# Side-chain swaps in a minibinder for a Helicobacter pyrophosphokinase

The target is 2-amino-4-hydroxy-6-hydroxymethyldihydropteridine pyrophosphokinase from Helicobacter.

Target sequence: MNLTLSASMYYPKIFSKTHRDSKRHNVVLLGIGGNQPQTPKAFRNLVRVLYANPNISHIESSSLLENPAFGFIHQPSFINATLFLHTAYTLTELYALVFYLERRFGRPRKRAFKNAPRIIDIDIIFFNTLILKRGYLTIPHPHWQNRESVCIPMSFMKFH

Starting binder sequence: MIEIDMIVPADATFRNLLRGFAEGYRQRREHPDKPVVVRYLFQATPDTERIAERTKEFFRQLLEGVNKAGLRFEVR

Backbone model:
């Protein structure tokens, strides 16, 4: 895979007004991705919604990573970013929120069904020092440390 | 060689791990001709030593299997 990083589009770093001591709040890293024309707007809307959420006391986004598709014929470029959060949500509540947000911002294309692309995918990469393997939920997210779609965006973050 | 020392306080947070990883990865990206080592240096007192040792083990587990030529992590 060509690992060319495109830094042509940065989401503004959104500093929450820190509401409370972050010691009470869970520290989370999300991976976000998509390969649709609407994906950058969906990322911006996602960040706006998370910033407005009273249970999210801090949010910091990476710049976007654009990866060329593997295939030349029918695969648009993938766009990836990471989000660093402080949240009062438990893991279970965060998982439910992620599922809701994927549906809210990731409406399917009207006619693509197999490997139906999503406007946005949201993965929980880290929740804090938790190591968990249960059903479809594995934390830290499998292979995070070697996935350029996670590591490159992370390398542009300050983790305030 | 580029050496990065990350001070990890006795009440270590996951943020410290992320900062060290991000900085190490950034230096490797910007200087591909130089090896990079990131060392996590734990601050522990006698009354926090057990917590520090558990946190060190968590860091080692999380960094295990990083396969990036020219980038290495040490936990001390």
């Amino acid at each position: 895979m060509n690992l060319t990083l495109s830094a042509s589009m940065y989401y503004p770093k959104i500093f929450s007004k820190t509401h409370r001591d972050s010691k009470r709040h869970n520290v989370v890293l999300l991976g976000i991705g998509g390969n649709q024309p609407q994906t950058p707007k969906a990322f911006r809307n996602l960040v706006r919604v998370l910033y407005a959420n009273p249970n999210i006391s801090h949010i910091e986004s990476s710049s976007l990573l654009e990866n060329p598709a593997f295939g030349f014929i029918h695969q648009p470029s993938f766009i990836n970013a990471t989000l660093f959060l402080h949240t009062a949500y438990t893991l279970t509540e965060l998982y439910a929120l992620v599922f809701y947000l994927e549906r809210r911002f990731g409406r399917p294309r009207k006619r693509a069904f197999k490997n139906a692309p999503r406007i946005i995918d949201i993965d929980i990469i880290f929740f804090n020092t938790l190591i968990l393997k249960r059903g479809y939920l594995t934390i830290p997210h499998p292979h995070w440390q070697n996935r350029e779609s996670v590591c490159i965006p992370m390398s542009f973050m300050k983790f305030h | 060689m580029i050496e990065i020392d990350m001070i990890v306080p006795a009440d270590a947070t996951f943020r410290n791990l992320l900062r060290g990883f991000a900085e190490g990865y950034r230096q490797r990206r910007e200087h591909p001709d130089k090896p990079v080592v990131v060392r996590y240096l734990f601050q522990a007192t006698p009354d926090t030593e057990r917590i520090a040792e558990r946190t060190k083990e968590f860091f080692r587990q999380l960094l295990e299997g990083v396969n990036k030529a020219g980038l290495r992590f040490e936990v001390r």

Every structure and outcome here is a computer prediction, and binding was never measured.

## Variant 1

The starting binder, our first template, receives serine in place of Arg15 and aspartate in place of Asn67. Arg15, on helix 1, lies against target Phe159 and His160 and hydrogen-bonds to His86 and the His160 backbone; Asn67, in a loop, grazes target Asn146.

The pair is predicted to impair binding. Ser15 only brushes target Val27 and Phe84, and Asp67 has no lasting contact. Lost reach at position 15 is a plausible cause, though either swap could contribute.

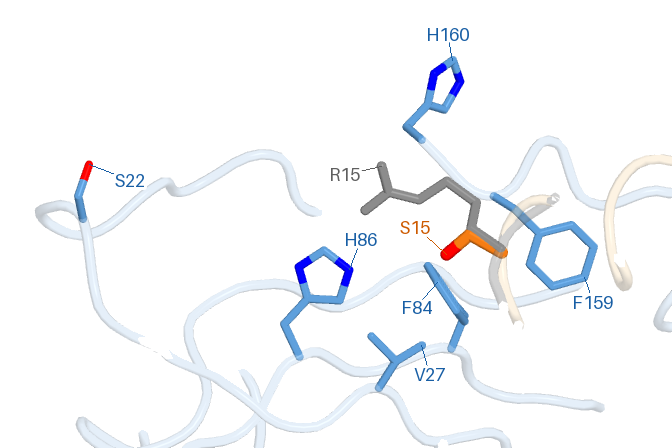
Serine (orange) in place of Arg15 (gray), with target residues including His86, Phe159 and His160 in blue. Here and below, any dashes link polar atoms that lie close in one sampled model; the description keeps to bonds found in a majority of the models.

## Variant 2

Helix 2 takes threonine in place of Phe58 and isoleucine in place of Leu62. Phe58 rests on target Thr129 and Ile131, and Leu62 on target Phe126, Pro140 and Trp144.

Together they are predicted to improve binding, and this variant becomes the template. Thr58 keeps target Thr129, while Ile62 meets Thr129 and Ile131. Removing the ring may make room for isoleucine, but neither swap is tested alone.

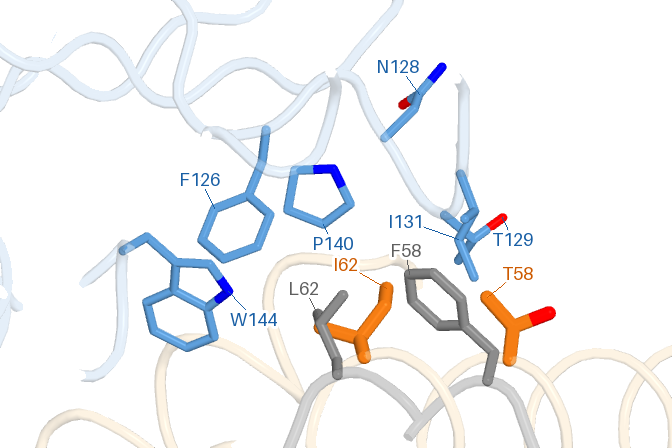
Threonine in place of Phe58 and isoleucine in place of Leu62, near target Phe126, Thr129 and Ile131.

## Variant 3

Isoleucine goes in place of Tyr25, which reaches from helix 1 to target Cys151, Ile152 and Ser155.

The swap is predicted to impair binding, so tyrosine stays. Ile25 loses target Ile152, suggesting that a broad ring covers this target helix better than a short branched chain.

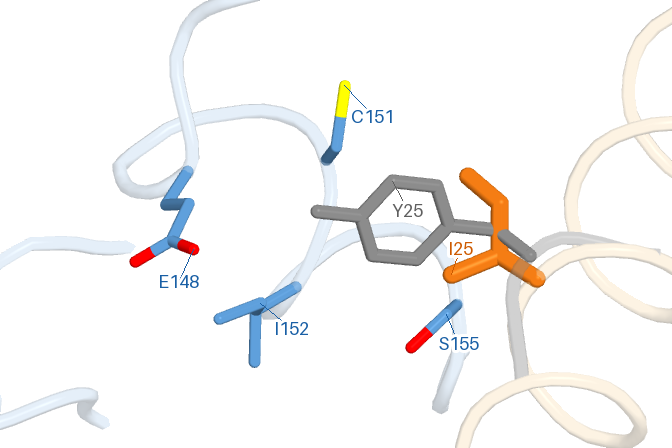
Isoleucine in place of Tyr25, beside target Cys151, Ile152 and Ser155.

## Variant 4

Serine in place of Arg15 now appears alone. In this template the arginine touches target Phe84, Phe159 and His160.

The prediction is impaired binding, and the swap is dropped. Ser15 makes only glancing contacts and loses the hydrogen bond to the target's His160 backbone, probably because it is too short.

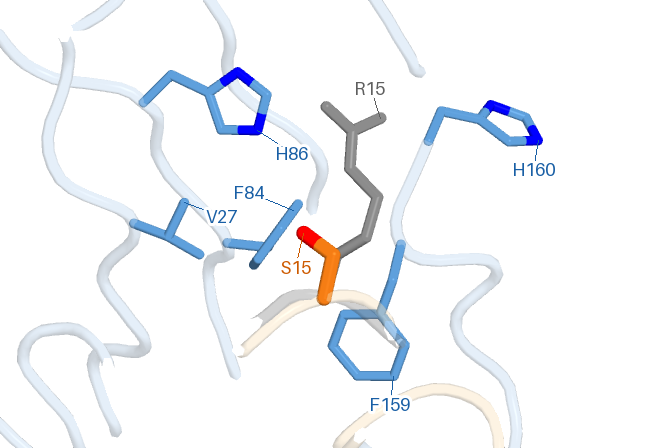
Serine in place of Arg15, near target Phe84, Phe159 and His160.

## Variant 5

This variant has serine in place of Thr58, which touches target Thr129, and tryptophan in place of Gly65, a loop residue that skims target Gln145.

The combination is predicted to impair binding and is set aside. Ser58 keeps its contact, while Trp65 reaches target Ile131 and hydrogen-bonds through its backbone to Gln145. However, binder Phe21 and Tyr25 change partners, giving up target Cys151, Ile152 and Ser155. The bulky indole may shift the binder, though the serine could also matter.

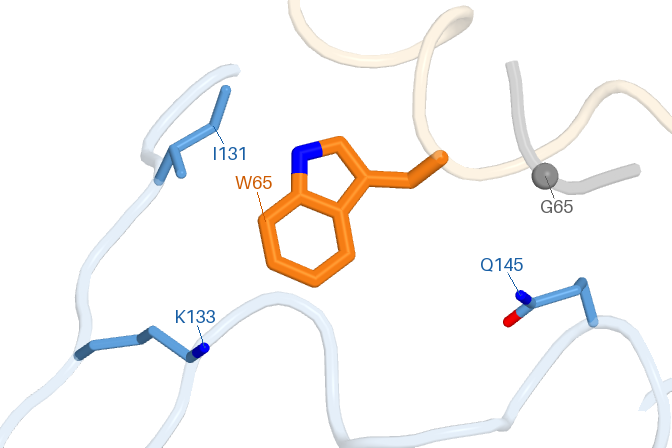
Tryptophan in place of Gly65, with target Ile131, Lys133 and Gln145.

## Variant 6

Helix 1 receives glutamine in place of Ala22, whose methyl group sits against target Ser155 and Phe159.

This is predicted to impair binding severely, and alanine stays. Gln22 hydrogen-bonds to the backbone of target Met154, Ser155 and Met157, but binder Arg15, Arg19 and Val66 each lose a contact. The site is probably too tight for glutamine, whatever bonds it adds.

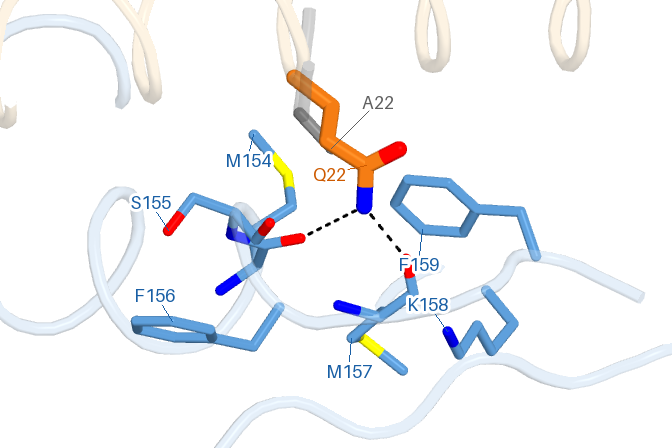
Glutamine in place of Ala22, among target Met154, Ser155, Met157 and Phe159.

## Variant 7

Next come phenylalanine in place of Leu18 and alanine in place of Arg19, both on helix 1. Leu18 nestles among target Phe84, Phe126 and Phe159; Arg19 lies on target Phe159 and hydrogen-bonds to the backbone there and at Lys158.

Binding is predicted to be greatly impaired, so neither is kept. Phe18 adds target Leu29 and Met154, while Ala19 hardly reaches Phe159. Crowding by the ring, loss of the arginine's contacts, or both could be responsible.

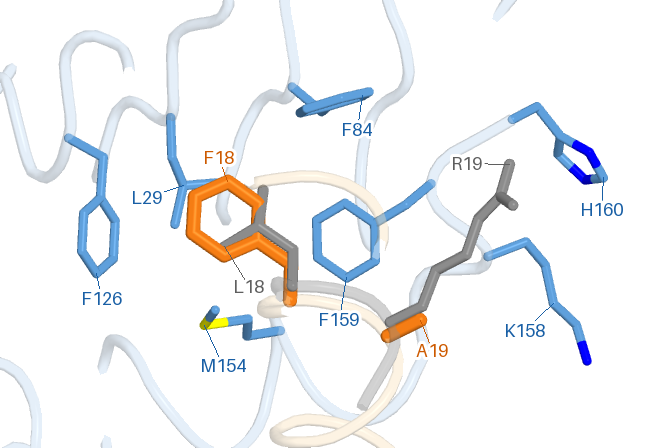
Phenylalanine in place of Leu18 and alanine in place of Arg19, near target Phe84, Phe126 and Phe159.

## Variant 8

The binder's loop takes alanine in place of Val66, which leans on target Trp144 and Gln145.

The swap is predicted to improve binding and joins the template. Ala66 only grazes target Gln145, while binder Glu64 gains a backbone hydrogen bond to that residue. The loop may settle more comfortably, although the contacts do not clearly explain the gain.

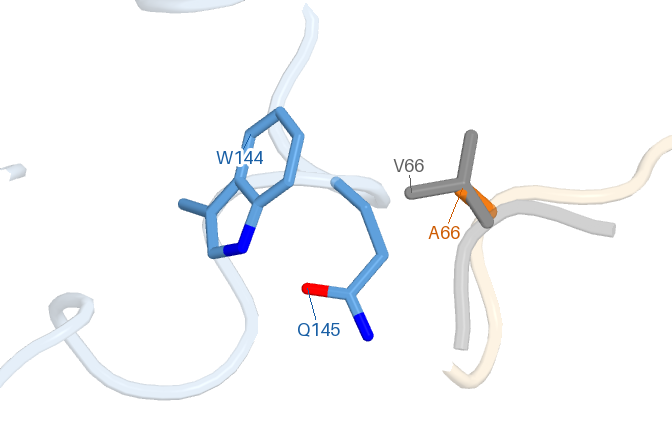
Alanine in place of Val66, beside target Trp144 and Gln145.

## Variant 9

Asparagine goes in place of Phe14, a helix 1 residue touching target Val27, Phe126, Asn128 and Thr129.

Predicted binding is about the same, and the template stands. Asn14 gives up target Phe126 and Thr129 but hydrogen-bonds to the backbone of Val27 and Asn128, which may offset the lost nonpolar contact.

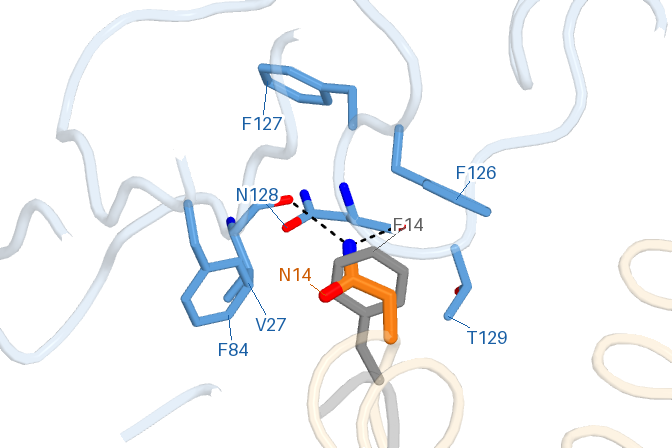
Asparagine in place of Phe14, with target Val27, Phe126 and Asn128.

## Variant 10

Leucine in place of Phe14 alters the same patch, where the ring meets target Val27, Phe126, Asn128 and Thr129.

This change is predicted to improve binding and is carried forward. Leu14 retains all those partners except Thr129, and binder Leu18 now reaches target Leu29. A smaller hydrophobic side chain may let the helix seat more closely.

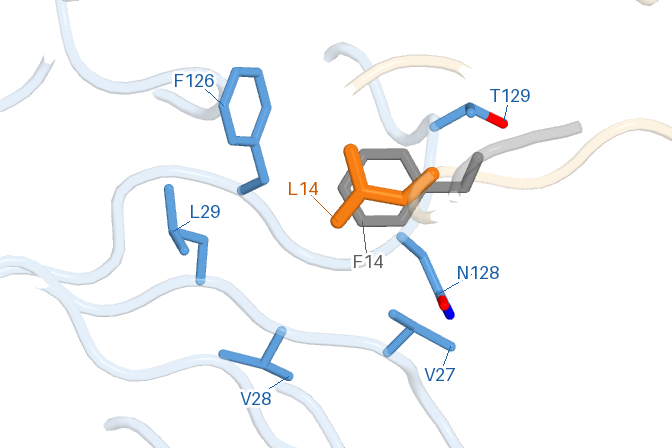
Leucine in place of Phe14, with target Val27, Leu29, Phe126 and Asn128.

## Variant 11

The swaps are glutamate in place of Arg15, now resting on target Phe84 and Phe159, and alanine in place of Glu64, whose backbone bonds to target Gln145.

Predicted binding barely moves, and neither is adopted. Glu15 touches target Phe84 and hydrogen-bonds to His86; Ala64 keeps the backbone bond. Given the serine result, reach seems to matter more than positive charge at position 15.

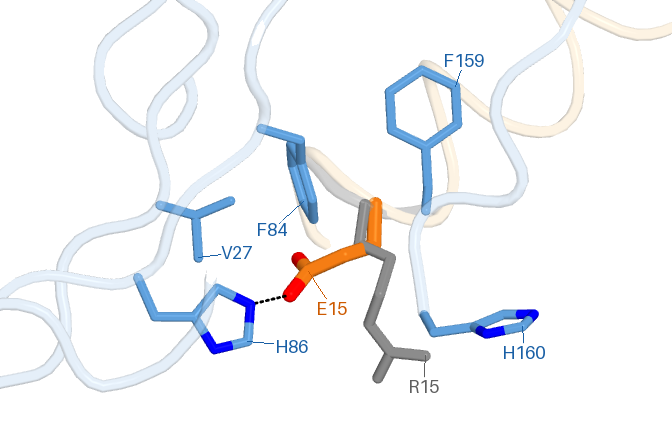
Glutamate in place of Arg15, near target Phe84, His86 and Phe159.

## Variant 12

Helix 2 takes arginine in place of Gln61, which lies against target Ile131.

With little change in predicted binding, glutamine stays. Arg61 makes the same contact, presumably because both side chains offer methylene groups to the isoleucine.

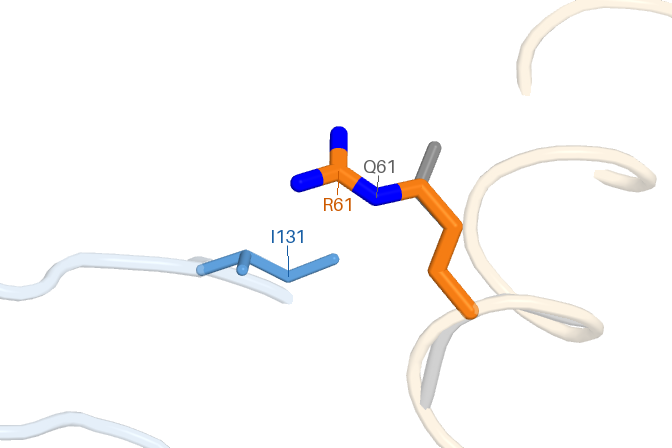
Arginine in place of Gln61, beside target Ile131.

## Variant 13

Lysine goes in place of Arg29, on helix 1, which in this template only skims target Ile152, Ser155 and Phe156.

The swap is predicted to be neutral for binding and is not kept. Lys29 forms a salt bridge with target Glu148, perhaps offset by the binder's loop losing hydrogen bonds to target Gln145 and Asn146.

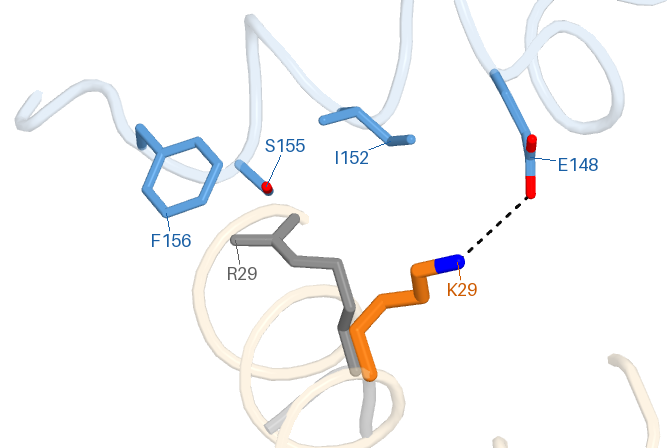
Lysine in place of Arg29, with target Glu148, Ile152 and Phe156.

## Variant 14

Asparagine in place of Arg29 shortens and neutralizes the side chain that brushes target Ile152, Ser155 and Phe156.

Predicted binding holds level, leaving the template as it is. Asn29 just grazes target Ile152, suggesting that this position contributes little.

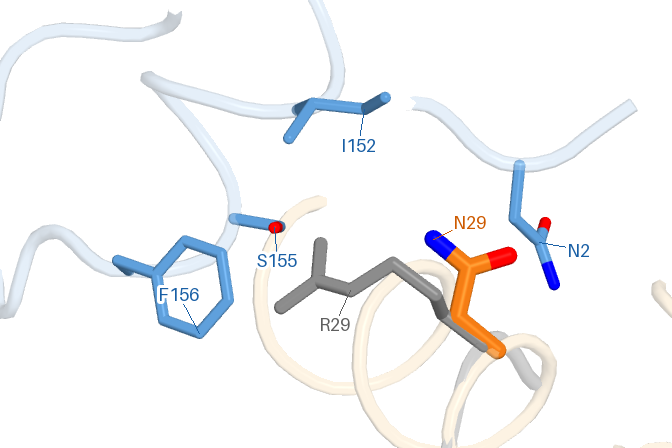
Asparagine in place of Arg29, near target Ile152, Ser155 and Phe156.

## Variant 15

Valine in place of Ile62 trims a helix 2 side chain that contacts target Phe126, Thr129, Ile131 and Pro140.

Binding is predicted to stay much the same, and isoleucine remains. Val62 loses only target Pro140, so that contact appears dispensable.

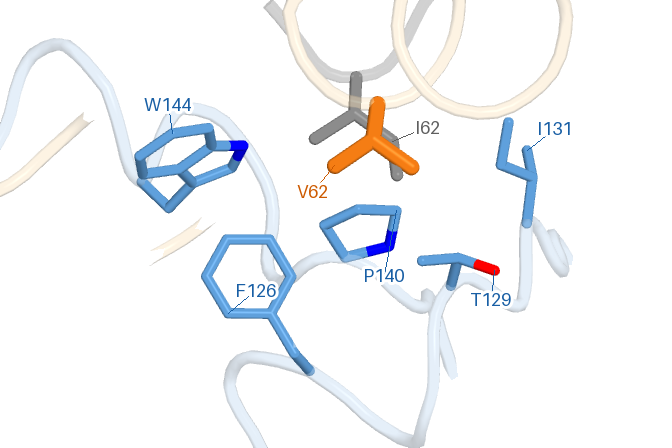
Valine in place of Ile62, among target Phe126, Thr129, Ile131 and Pro140.

## Variant 16

Phenylalanine goes in place of Arg19, which lies along target Phe159 and bonds to the backbone of Lys158 and Phe159.

No appreciable change in binding is predicted, and arginine stays. Phe19 loses the hydrogen bonds but still covers target Phe159, whose backbone now bonds to binder Arg15. Covering that ring may be the main job of position 19.

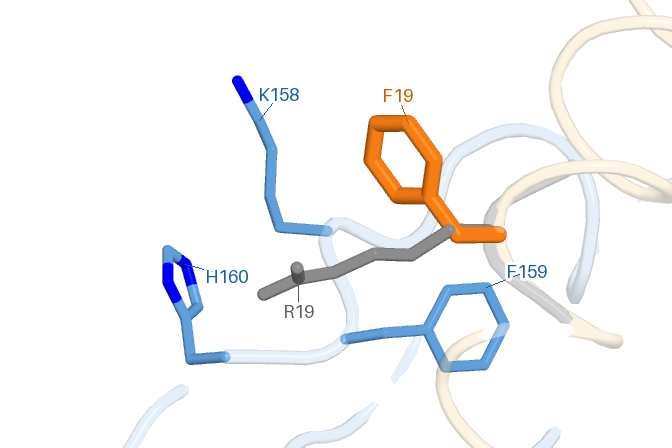
Phenylalanine in place of Arg19, beside target Lys158 and Phe159.

## Variant 17

The loop receives proline in place of Glu64, whose backbone hydrogen-bonds to target Gln145.

Predicted binding is essentially unaltered, so the template stands. Pro64 rests against target Trp144 and Gln145, possibly compensating for hydrogen bonds to Gln145 lost at binder positions 64 and 68.

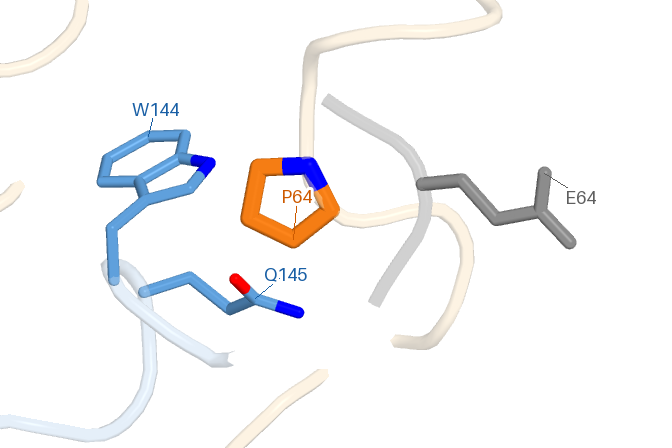
Proline in place of Glu64, with target Trp144 and Gln145.

## Variant 18

This variant carries lysine in place of Thr55, a helix 2 residue with no persistent target contact, and threonine in place of Ala66, which brushes target Gln145.

The pair is predicted to leave binding about level and is not adopted. Lys55 hydrogen-bonds to target Thr129, and Thr66 meets target Trp144 and Gln145, while binder Lys68 loses its bond to the Gln145 backbone. The gains and loss may cancel.

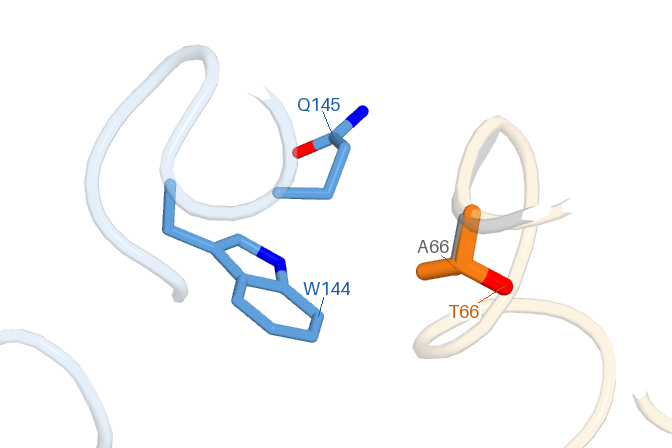
Threonine in place of Ala66, beside target Trp144 and Gln145.

## What the target wants

The best design is variant 10, which carries Leu14, Thr58, Ile62 and Ala66 and is predicted to bind far better than the start.

Final binder sequence: MIEIDMIVPADATLRNLLRGFAEGYRQRREHPDKPVVVRYLFQATPDTERIAERTKETFRQILEGANKAGLRFEVR

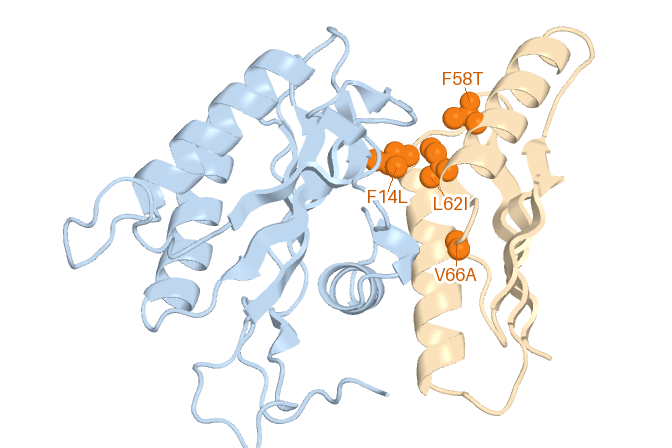
The final complex, with the target pale blue, the binder pale orange and side chains that differ from the start as orange spheres.

On helix 1, the predictions favor a closely fitted hydrophobic face. Binder Leu14 meets target Val27 and Phe126, and binder Leu18 sits among target Leu29, Phe84, Phe126 and Phe159. The target's helix is covered by the binder's small Ala22 and the rings of Tyr25 and Phe21, the last never varied. Binder positions 15 and 19 appear to need enough length to reach target Phe84 and Phe159 respectively, but no particular charge.

On helix 2, the predictions favor threonine at 58 together with isoleucine or valine at 62, against target Thr129 and Ile131. They also favor alanine at 66, in the binder's loop beside target Gln145. Binder positions 29, 61 and 64 tolerate the swaps tried.

The swaps to avoid most are glutamine at 22 and the pairing of phenylalanine at 18 with alanine at 19. Serine at 15, isoleucine at 25, and serine at 58 combined with tryptophan at 65 are also disfavored. Overall, a side chain of suitable size seems to do more for predicted binding than an extra hydrogen bond or salt bridge.